Q: What surface of the target does this binder cover?

A: A patch of strands and adjoining loops, with a little helix, on a leucine-rich repeat domain-containing protein from Bacteroides muris. The 79-residue minibinder meets it with its second and third helices. All structures and binding effects here are computed, not measured.

Q: The target sequence is: MPETLTKIEDSTFGLCKNLSIITIPQNVTYIGRWAFGNCSRLQNVIIKGKITPTITPTSFVEETGASIEDIAPLRFVLYIPKGCKEDYQNNSIWMAHAIAIFEE

The starting binder is: MSMVERSIAGAEEIIAEIEANGDPDDPDDPRILIAARRFRERFVELPERNETDDSLTADFLNFVKYVEAHLGRPLEALQ

Co-folded model of the target and the binder:
């Protein structure tokens, strides 16, 4: 993704089933609905910017059944800049996804 | 045994469990393995510097809760 990007629009990486690692560029402050929809192999999300991106309840989800309501949050390891940990630990939407958080 | 040493042993137990018994079709296994290896890396530096890290330990114990739910059993090293 370009370094000048300020948001990741709705459904941008939808159905990227082989995507295992994604780097969110430093100027991104918003990640849209279903932006990473059904990225079921996602393991690592790397946040470059010191401003915590705003995400929606559906920015990182997968479908678990036939109904539109059959969705579950994607789980992954989250890497964030040094000094940002409390911002994420106080963000319940991000914390629904992170199985571990590392400052780098 | 110190909490740092117990945390290293816990991370090593997780790594060994996934490497030996992991399901290649379970996407959580590689996620757990990556995180466990990162925690082990961070913890092994602390005794060499004669240090502890209560925040890292708290984070690890929260991660352990996730792993124990995934495995359906407690980890031996942390009993």
């Amino acid at each position: 993704m370009p370094e000048t990007l300020t948001k990741i629009e709705d459904s941008t990486f939808g159905l990227c089933k082989n995507l295992s690692i994604i780097t969110i560029p430093q100027n991104v402050t918003y990640i849209g609905r279903w932006a990473f929809g059904n990225c079921s192999r996602l393991q690592n999300v790397i946040i470059k910017g010191k401003i915590t991106p705003t995400i929606t309840p559906t920015s990182f989800v997968e479908e678990t059944g036939a109904s539109i309501e059959d969705i579950a949050p994607l789980r992954f390891v989250l890497y964030i800049p040094k000094g940002c940990k409390e911002d994420y630990q106080n963000n319940s939407i991000w914390m629904a996804h992170a199985i571990a958080i590392f400052e780098e | 045994m110190s909490m740092v040493e117990r945390s290293i042993a816990g991370a090593e137990e997780i790594i060994a469990e996934i490497e030996a018994n992991g399901d290649p079709d379970d996407p959580d296994d590689p996620r757990i393995l990556i995180a466990a290896r990162r925690f082990r890396e961070r913890f092994v530096e602390l005794p060499e510097r004669n240090e502890t890290d209560d925040s890292l330990t708290a984070d690890f114990l929260n991660f352990v809760k996730y792993v124990e739910a995934h495995l359906g059993r407690p980890l031996e090293a942390l009993q």

The first mutant changes the binder's second helix: P to V at position 30 and F to Y at position 39. P30 rests on target Q43, and F39 on target A100 and F102. Will the binder engage more strongly?

A: No, less strongly, the prediction says. Both new side chains keep the same partners, so the contacts don't explain the loss.

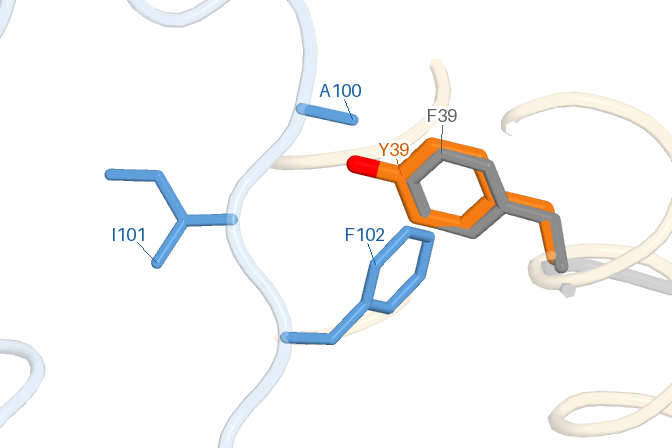
F to Y at position 39 beside target A100, I101 and F102, with the old side chain gray, the new orange and the target's residues blue. Here and below, any dashes link polar atoms that lie close in one sampled model; a bond that most other predictions lack is treated as absent in the text.

Q: True or false: F to I at position 39 alone, replacing the ring against target A100 and F102, would boost affinity.

A: False; predicted affinity falls steeply, and no reliable bound arrangement emerges. A shorter, branched side chain probably cannot replace the ring's broad face.

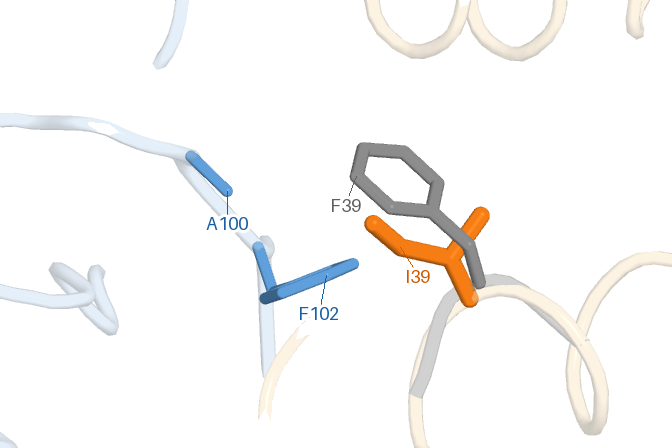
F to I at position 39, overlaid on the earlier pose, with target A100 and F102.

Q: Binder R42 lies on target F102, hydrogen bonds to E103's backbone and forms a salt bridge with E104. Which way, if any, would binding move with R to K at position 42 plus F to Q at position 39?

A: Sharply downward in the prediction, with the binder's placement uncertain. Polar glutamine may suit the nonpolar patch poorly, but either substitution could be responsible.

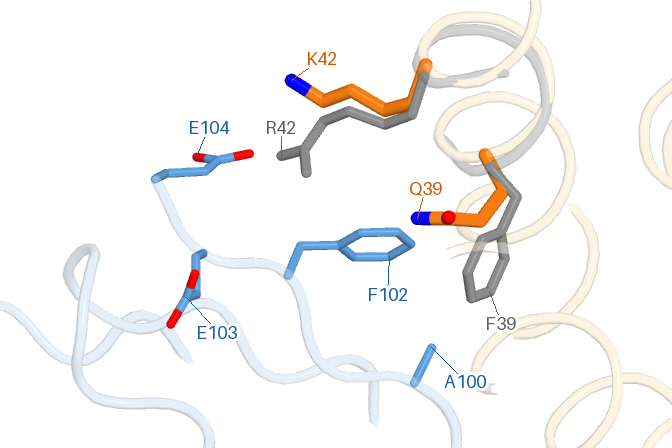
F to Q at position 39 and R to K at position 42, overlaid on the earlier pose, with target A100, F102, E103 and E104.

Q: On the binder's third helix, S55 hydrogen bonds to target K85, and Y66 leans on target R75 and I99. Will S to E at position 55 with Y to F at position 66 strengthen binding?

A: Yes, predicted binding is stronger, and this becomes the best design so far. E55 lies against K85 and forms a salt bridge with it, while F66 keeps both partners without a hydroxyl. The charge pair, the less polar ring or both may help.

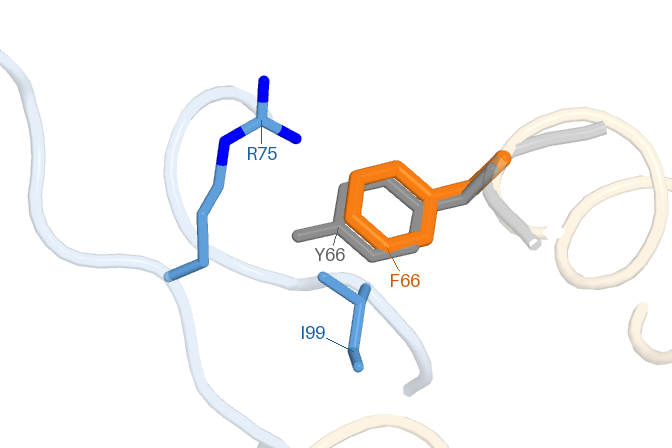
Y to F at position 66, with target R75 and I99.

Q: Both carry forward, then. True or false: E to W at position 55 and F to A at position 63, replacing residues that touch target K85 and I99 respectively, would raise affinity.

A: False; computed affinity drops heavily, and the binder has no dependable position. Losing a charge pair and a large nonpolar side chain together may be too costly.

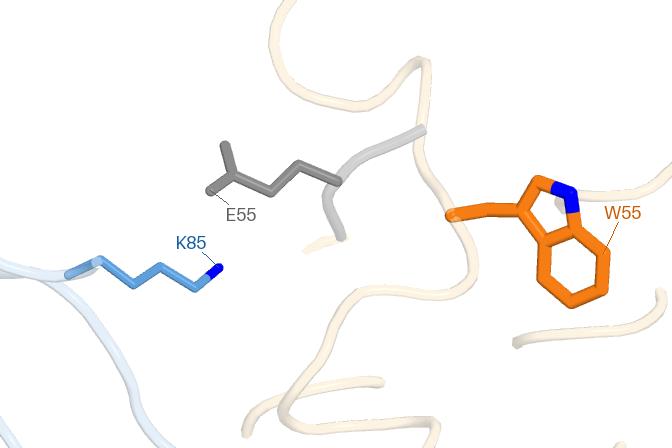
E to W at position 55, overlaid on the earlier pose, with target K85.

Q: In this new background, where would F to I at position 39, over target A100 and F102, take binding?

A: Far downward again, as modelled. The binder shifts, and I39 reaches F102 but not A100. Binder R31 loses its hydrogen bonds to target S40 and L42, and binder R38 leaves F102. New contacts with target I46, V77 and I99 don't compensate, suggesting that the ring helps seat the whole helix.

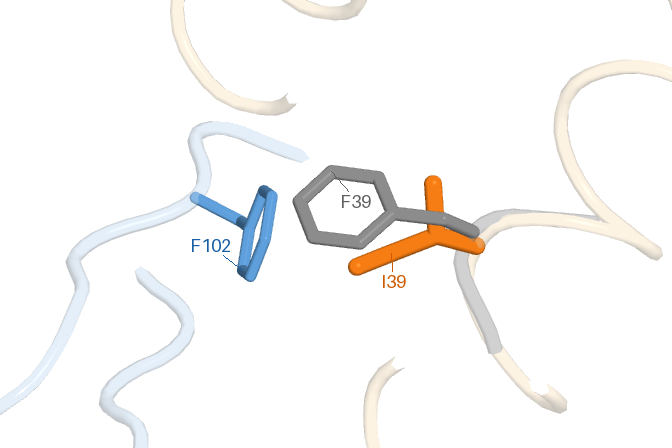
F to I at position 39, with the old binder overlaid on the new pose beside target F102.

Q: Binder R38 touches target F102 and pairs with E104, while binder D59 pairs with target K85. Will R to Y at position 38 and D to V at position 59 tighten the hold?

A: No, it is predicted to be much weaker, with no clear docking. Removing two salt bridges at once is a plausible cause.

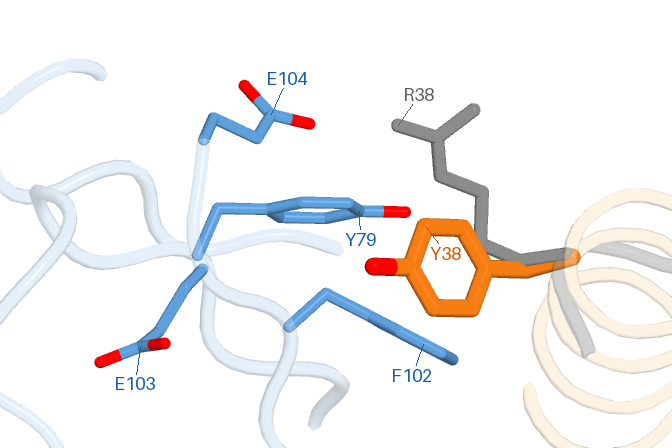
R to Y at position 38, overlaid on the earlier pose, with target Y79, F102, E103 and E104.

Q: Binder I32, in the second helix, only grazes target I99. True or false: I to E at position 32 would improve affinity.

A: False; expected affinity plunges, and the complex is poorly defined. So slight a contact doesn't explain that. Perhaps I32 supports the binder's own fold, where a charge would be unwelcome.

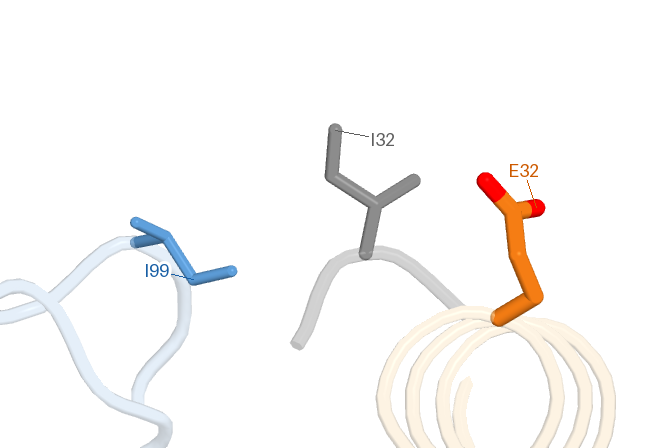
I to E at position 32, overlaid on the earlier pose, with target I99.

Q: Binder R31 hydrogen bonds to the backbone of target S40, L42 and R75, and lies against Q43 and R75. How would binding move with R to F at position 31 plus F to L at position 39, over target A100 and F102?

A: Steeply downward, by prediction, leaving no trustworthy placement. A phenylalanine side chain cannot make those hydrogen bonds, although losing the ring at 39 may also matter.

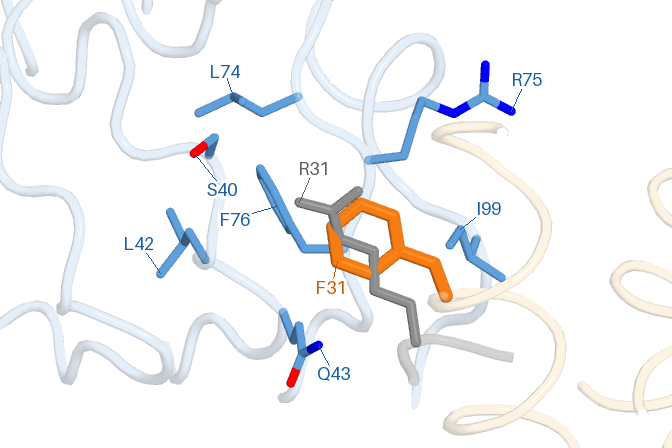
R to F at position 31, with target S40, L42, Q43 and R75 among the neighbours.

Q: Will I to W at position 32, near target I99, and R to W at position 38, against target F102 and E104, make the binder engage more strongly?

A: No, far less strongly in the model, which settles on no convincing complex. Two bulky rings may crowd the interface or disturb the binder's fold.

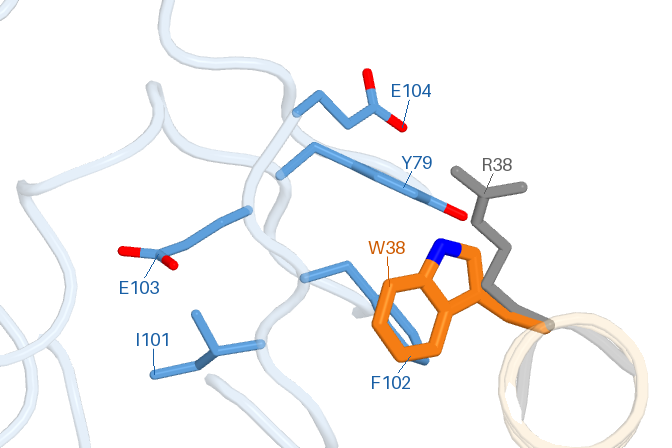
R to W at position 38, overlaid on the earlier pose, near target Y79, F102 and E104.

Q: True or false: affinity would rise with F to T at position 39, facing target A100 and F102, and F to Y at position 66, facing target R75 and I99.

A: False; predicted affinity is far lower, and the docking is doubtful. The starting design docks with Y66, so small, polar threonine is the likelier cause.

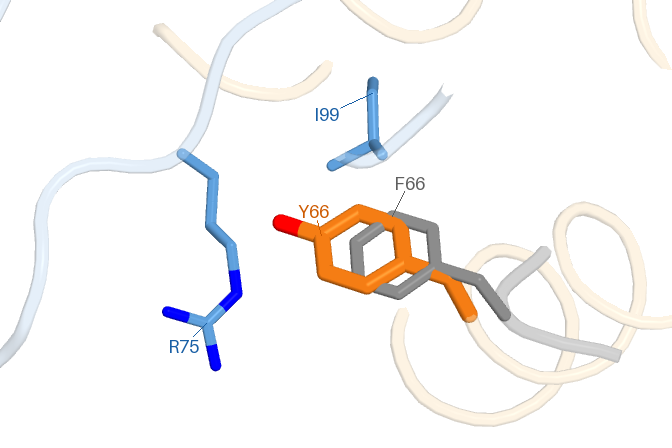
F to Y at position 66, with target R75 and I99.

Q: In the best design so far, R42 contacts target F102 and the backbone of E103. In what direction, if any, would R to E at position 42 move binding?

A: In neither; predicted binding stays about level, and R42 is retained. E42 loses the hydrogen bond and only brushes F102, so arginine's contacts here seem dispensable.

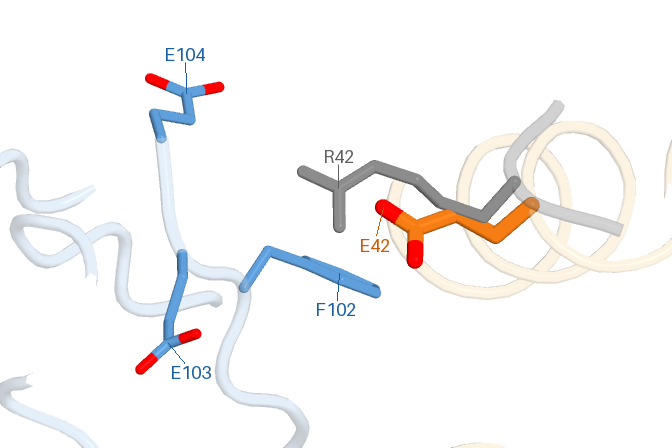
R to E at position 42, with target F102, E103 and E104.

Q: Will P to V at position 30 by itself, against target Q43, strengthen binding?

A: No, modelled binding weakens. V30 still meets Q43, and binder D25 even gains a salt bridge with target R41, so the contacts give no explanation. Proline's rigidity may help shape this end of the helix.

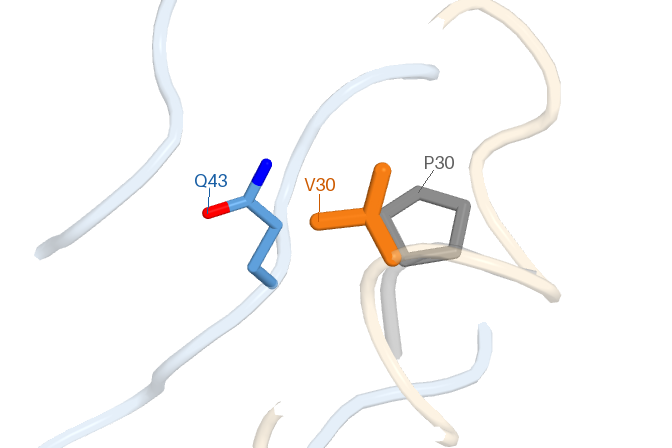
P to V at position 30, with target Q43.

Q: True or false: P to M at position 30, at that same contact with target Q43, would boost affinity.

A: False; computed affinity falls a long way. Methionine hardly touches Q43 despite its length, suggesting that compact proline fits better than a flexible chain.

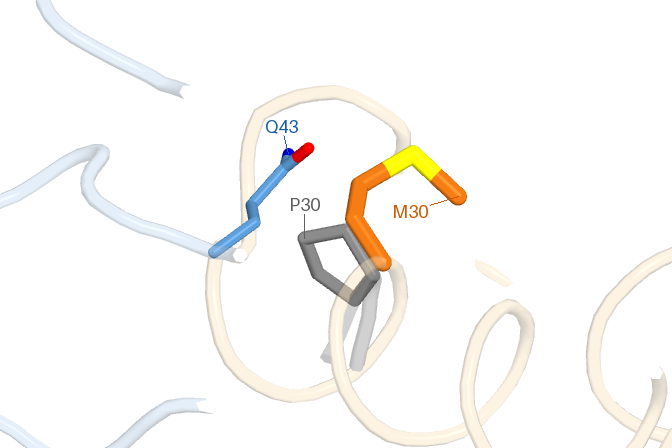
P to M at position 30, with target Q43.

Q: Binder A35 lightly touches target V77, A100 and F102. Where would binding go with A to G at position 35 plus R to F at position 38, beside target F102 and E104?

A: Far downward in the prediction, without a reliable docking. Glycine may loosen the helix. Every mutant with an aromatic residue at 38 has also fared badly, but each carries a second substitution.

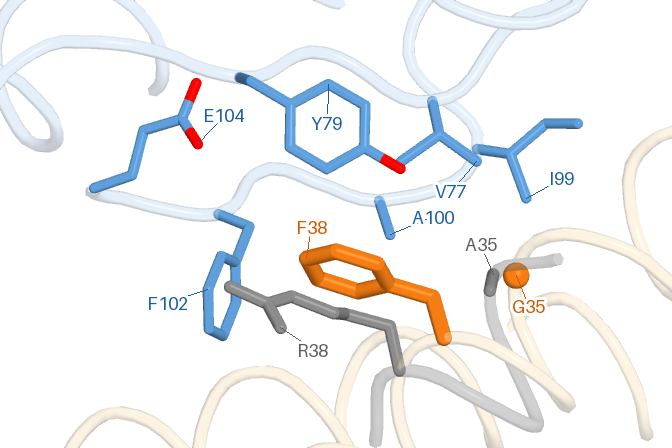
R to F at position 38 and A to G at position 35, near target V77, Y79, A100, F102 and E104.

Q: Binder I34 sits on target Q43, N44 and V77, and R31 bonds to the target's loop backbone. Will R to E at position 31 with I to S at position 34 give a firmer hold?

A: No, a much weaker one is predicted, with the placement unresolved. Glutamate cannot donate arginine's hydrogen bonds and serine offers little packing surface, so both may contribute.

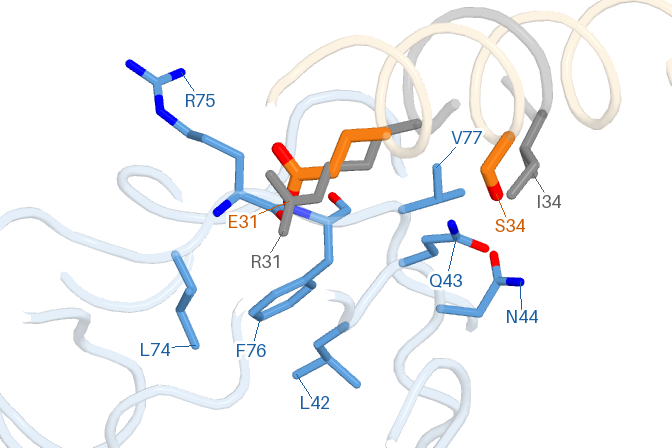
R to E at position 31 and I to S at position 34, overlaid on the earlier pose, near target L42, Q43, N44, R75 and V77.

Q: True or false: E to G at position 55, removing a salt bridge to target K85, would increase affinity.

A: False; expected affinity stays about level, and E55 remains. G55 scarcely reaches K85, so that bridge appears to add little. This hints that F66 drives the earlier gain, though no mutant isolates it.

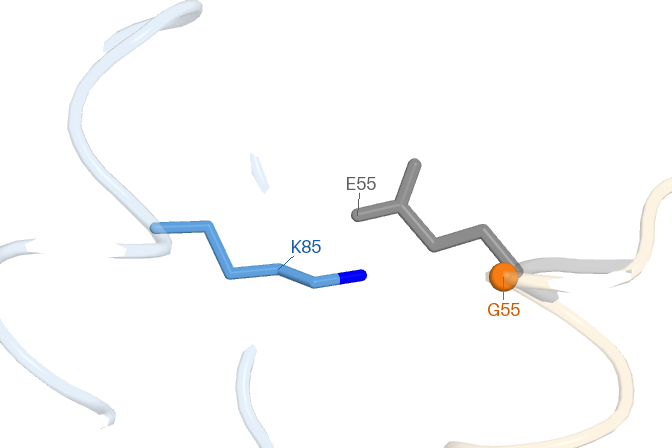
E to G at position 55, with target K85.

Q: Which way would binding move with I to K at position 34, on target Q43, N44 and V77, and F to L at position 39, on target A100 and F102?

A: Sharply downward, as computed, with no well-defined complex. A charge beside nonpolar V77, the missing ring or both could account for it.

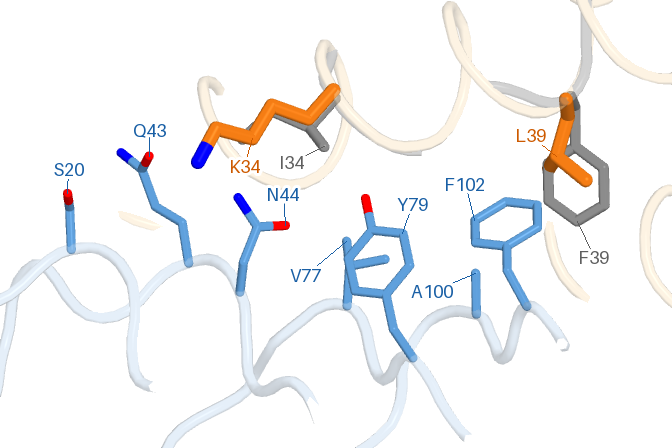
I to K at position 34 and F to L at position 39, overlaid on the earlier pose, near target Q43, N44, V77, A100 and F102.

Q: Will R to E at position 38, replacing the residue that lies on target F102 and pairs with E104, let the binder engage more strongly?

A: Yes, more strongly by prediction, and the substitution is kept. E38 gives up the salt bridge but still contacts F102, and now rests against target Y79 and hydrogen bonds to it. Accepting a bond from that tyrosine's hydroxyl may be worth more than the old charge pair.

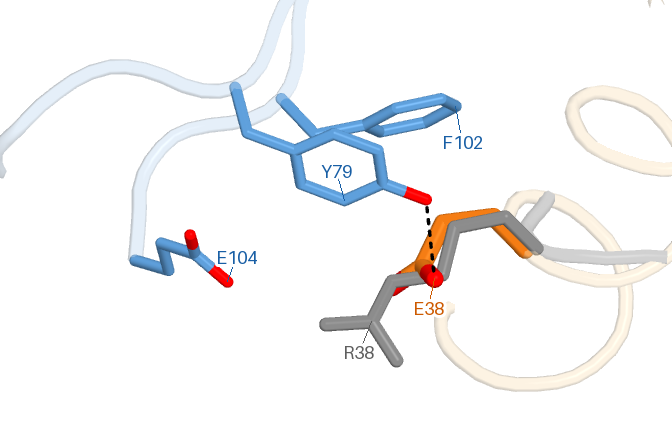
R to E at position 38, with target Y79, F102 and E104.

Q: Which design is best overall?

A: The one combining R to E at position 38, S to E at position 55 and Y to F at position 66. It is predicted to bind far better than the start, with a confidently modelled interface.

Its sequence is: MSMVERSIAGAEEIIAEIEANGDPDDPDDPRILIAAREFRERFVELPERNETDDELTADFLNFVKFVEAHLGRPLEALQ

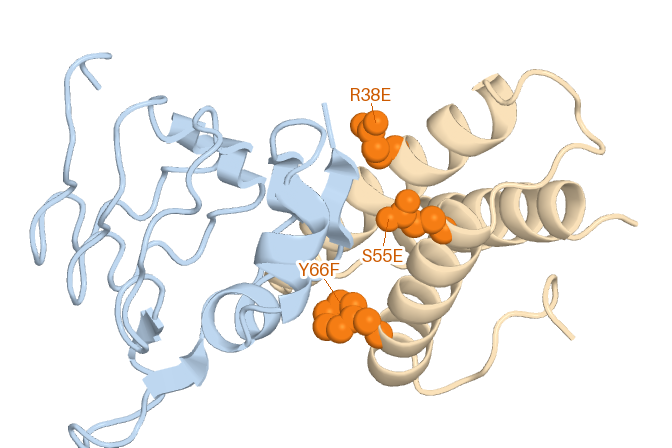
The final complex, with the target pale blue, the binder pale orange and side chains that differ from the start as orange spheres.

Q: What does this target want from a binder?

A: On the binder's second helix, the predictions favor phenylalanine at 39 over target A100 and F102, glutamate at 38 bonding to target Y79, and proline at 30 against target Q43. They also support arginine at 31 for the target's loop backbone and isoleucine at 34 for target Q43, N44 and V77, though that evidence comes from paired substitutions.

On the third helix, the favored design places phenylalanine at 66 against target R75 and I99, and acidic residues at 55 and 59 near target K85. Binder positions 42 and 55 look more forgiving, tolerating glutamate and glycine respectively.

The predictions argue against isoleucine at 39, valine or methionine at 30, and glutamate at 32. Less directly, they discourage other replacements for F39 and aromatic side chains at 38.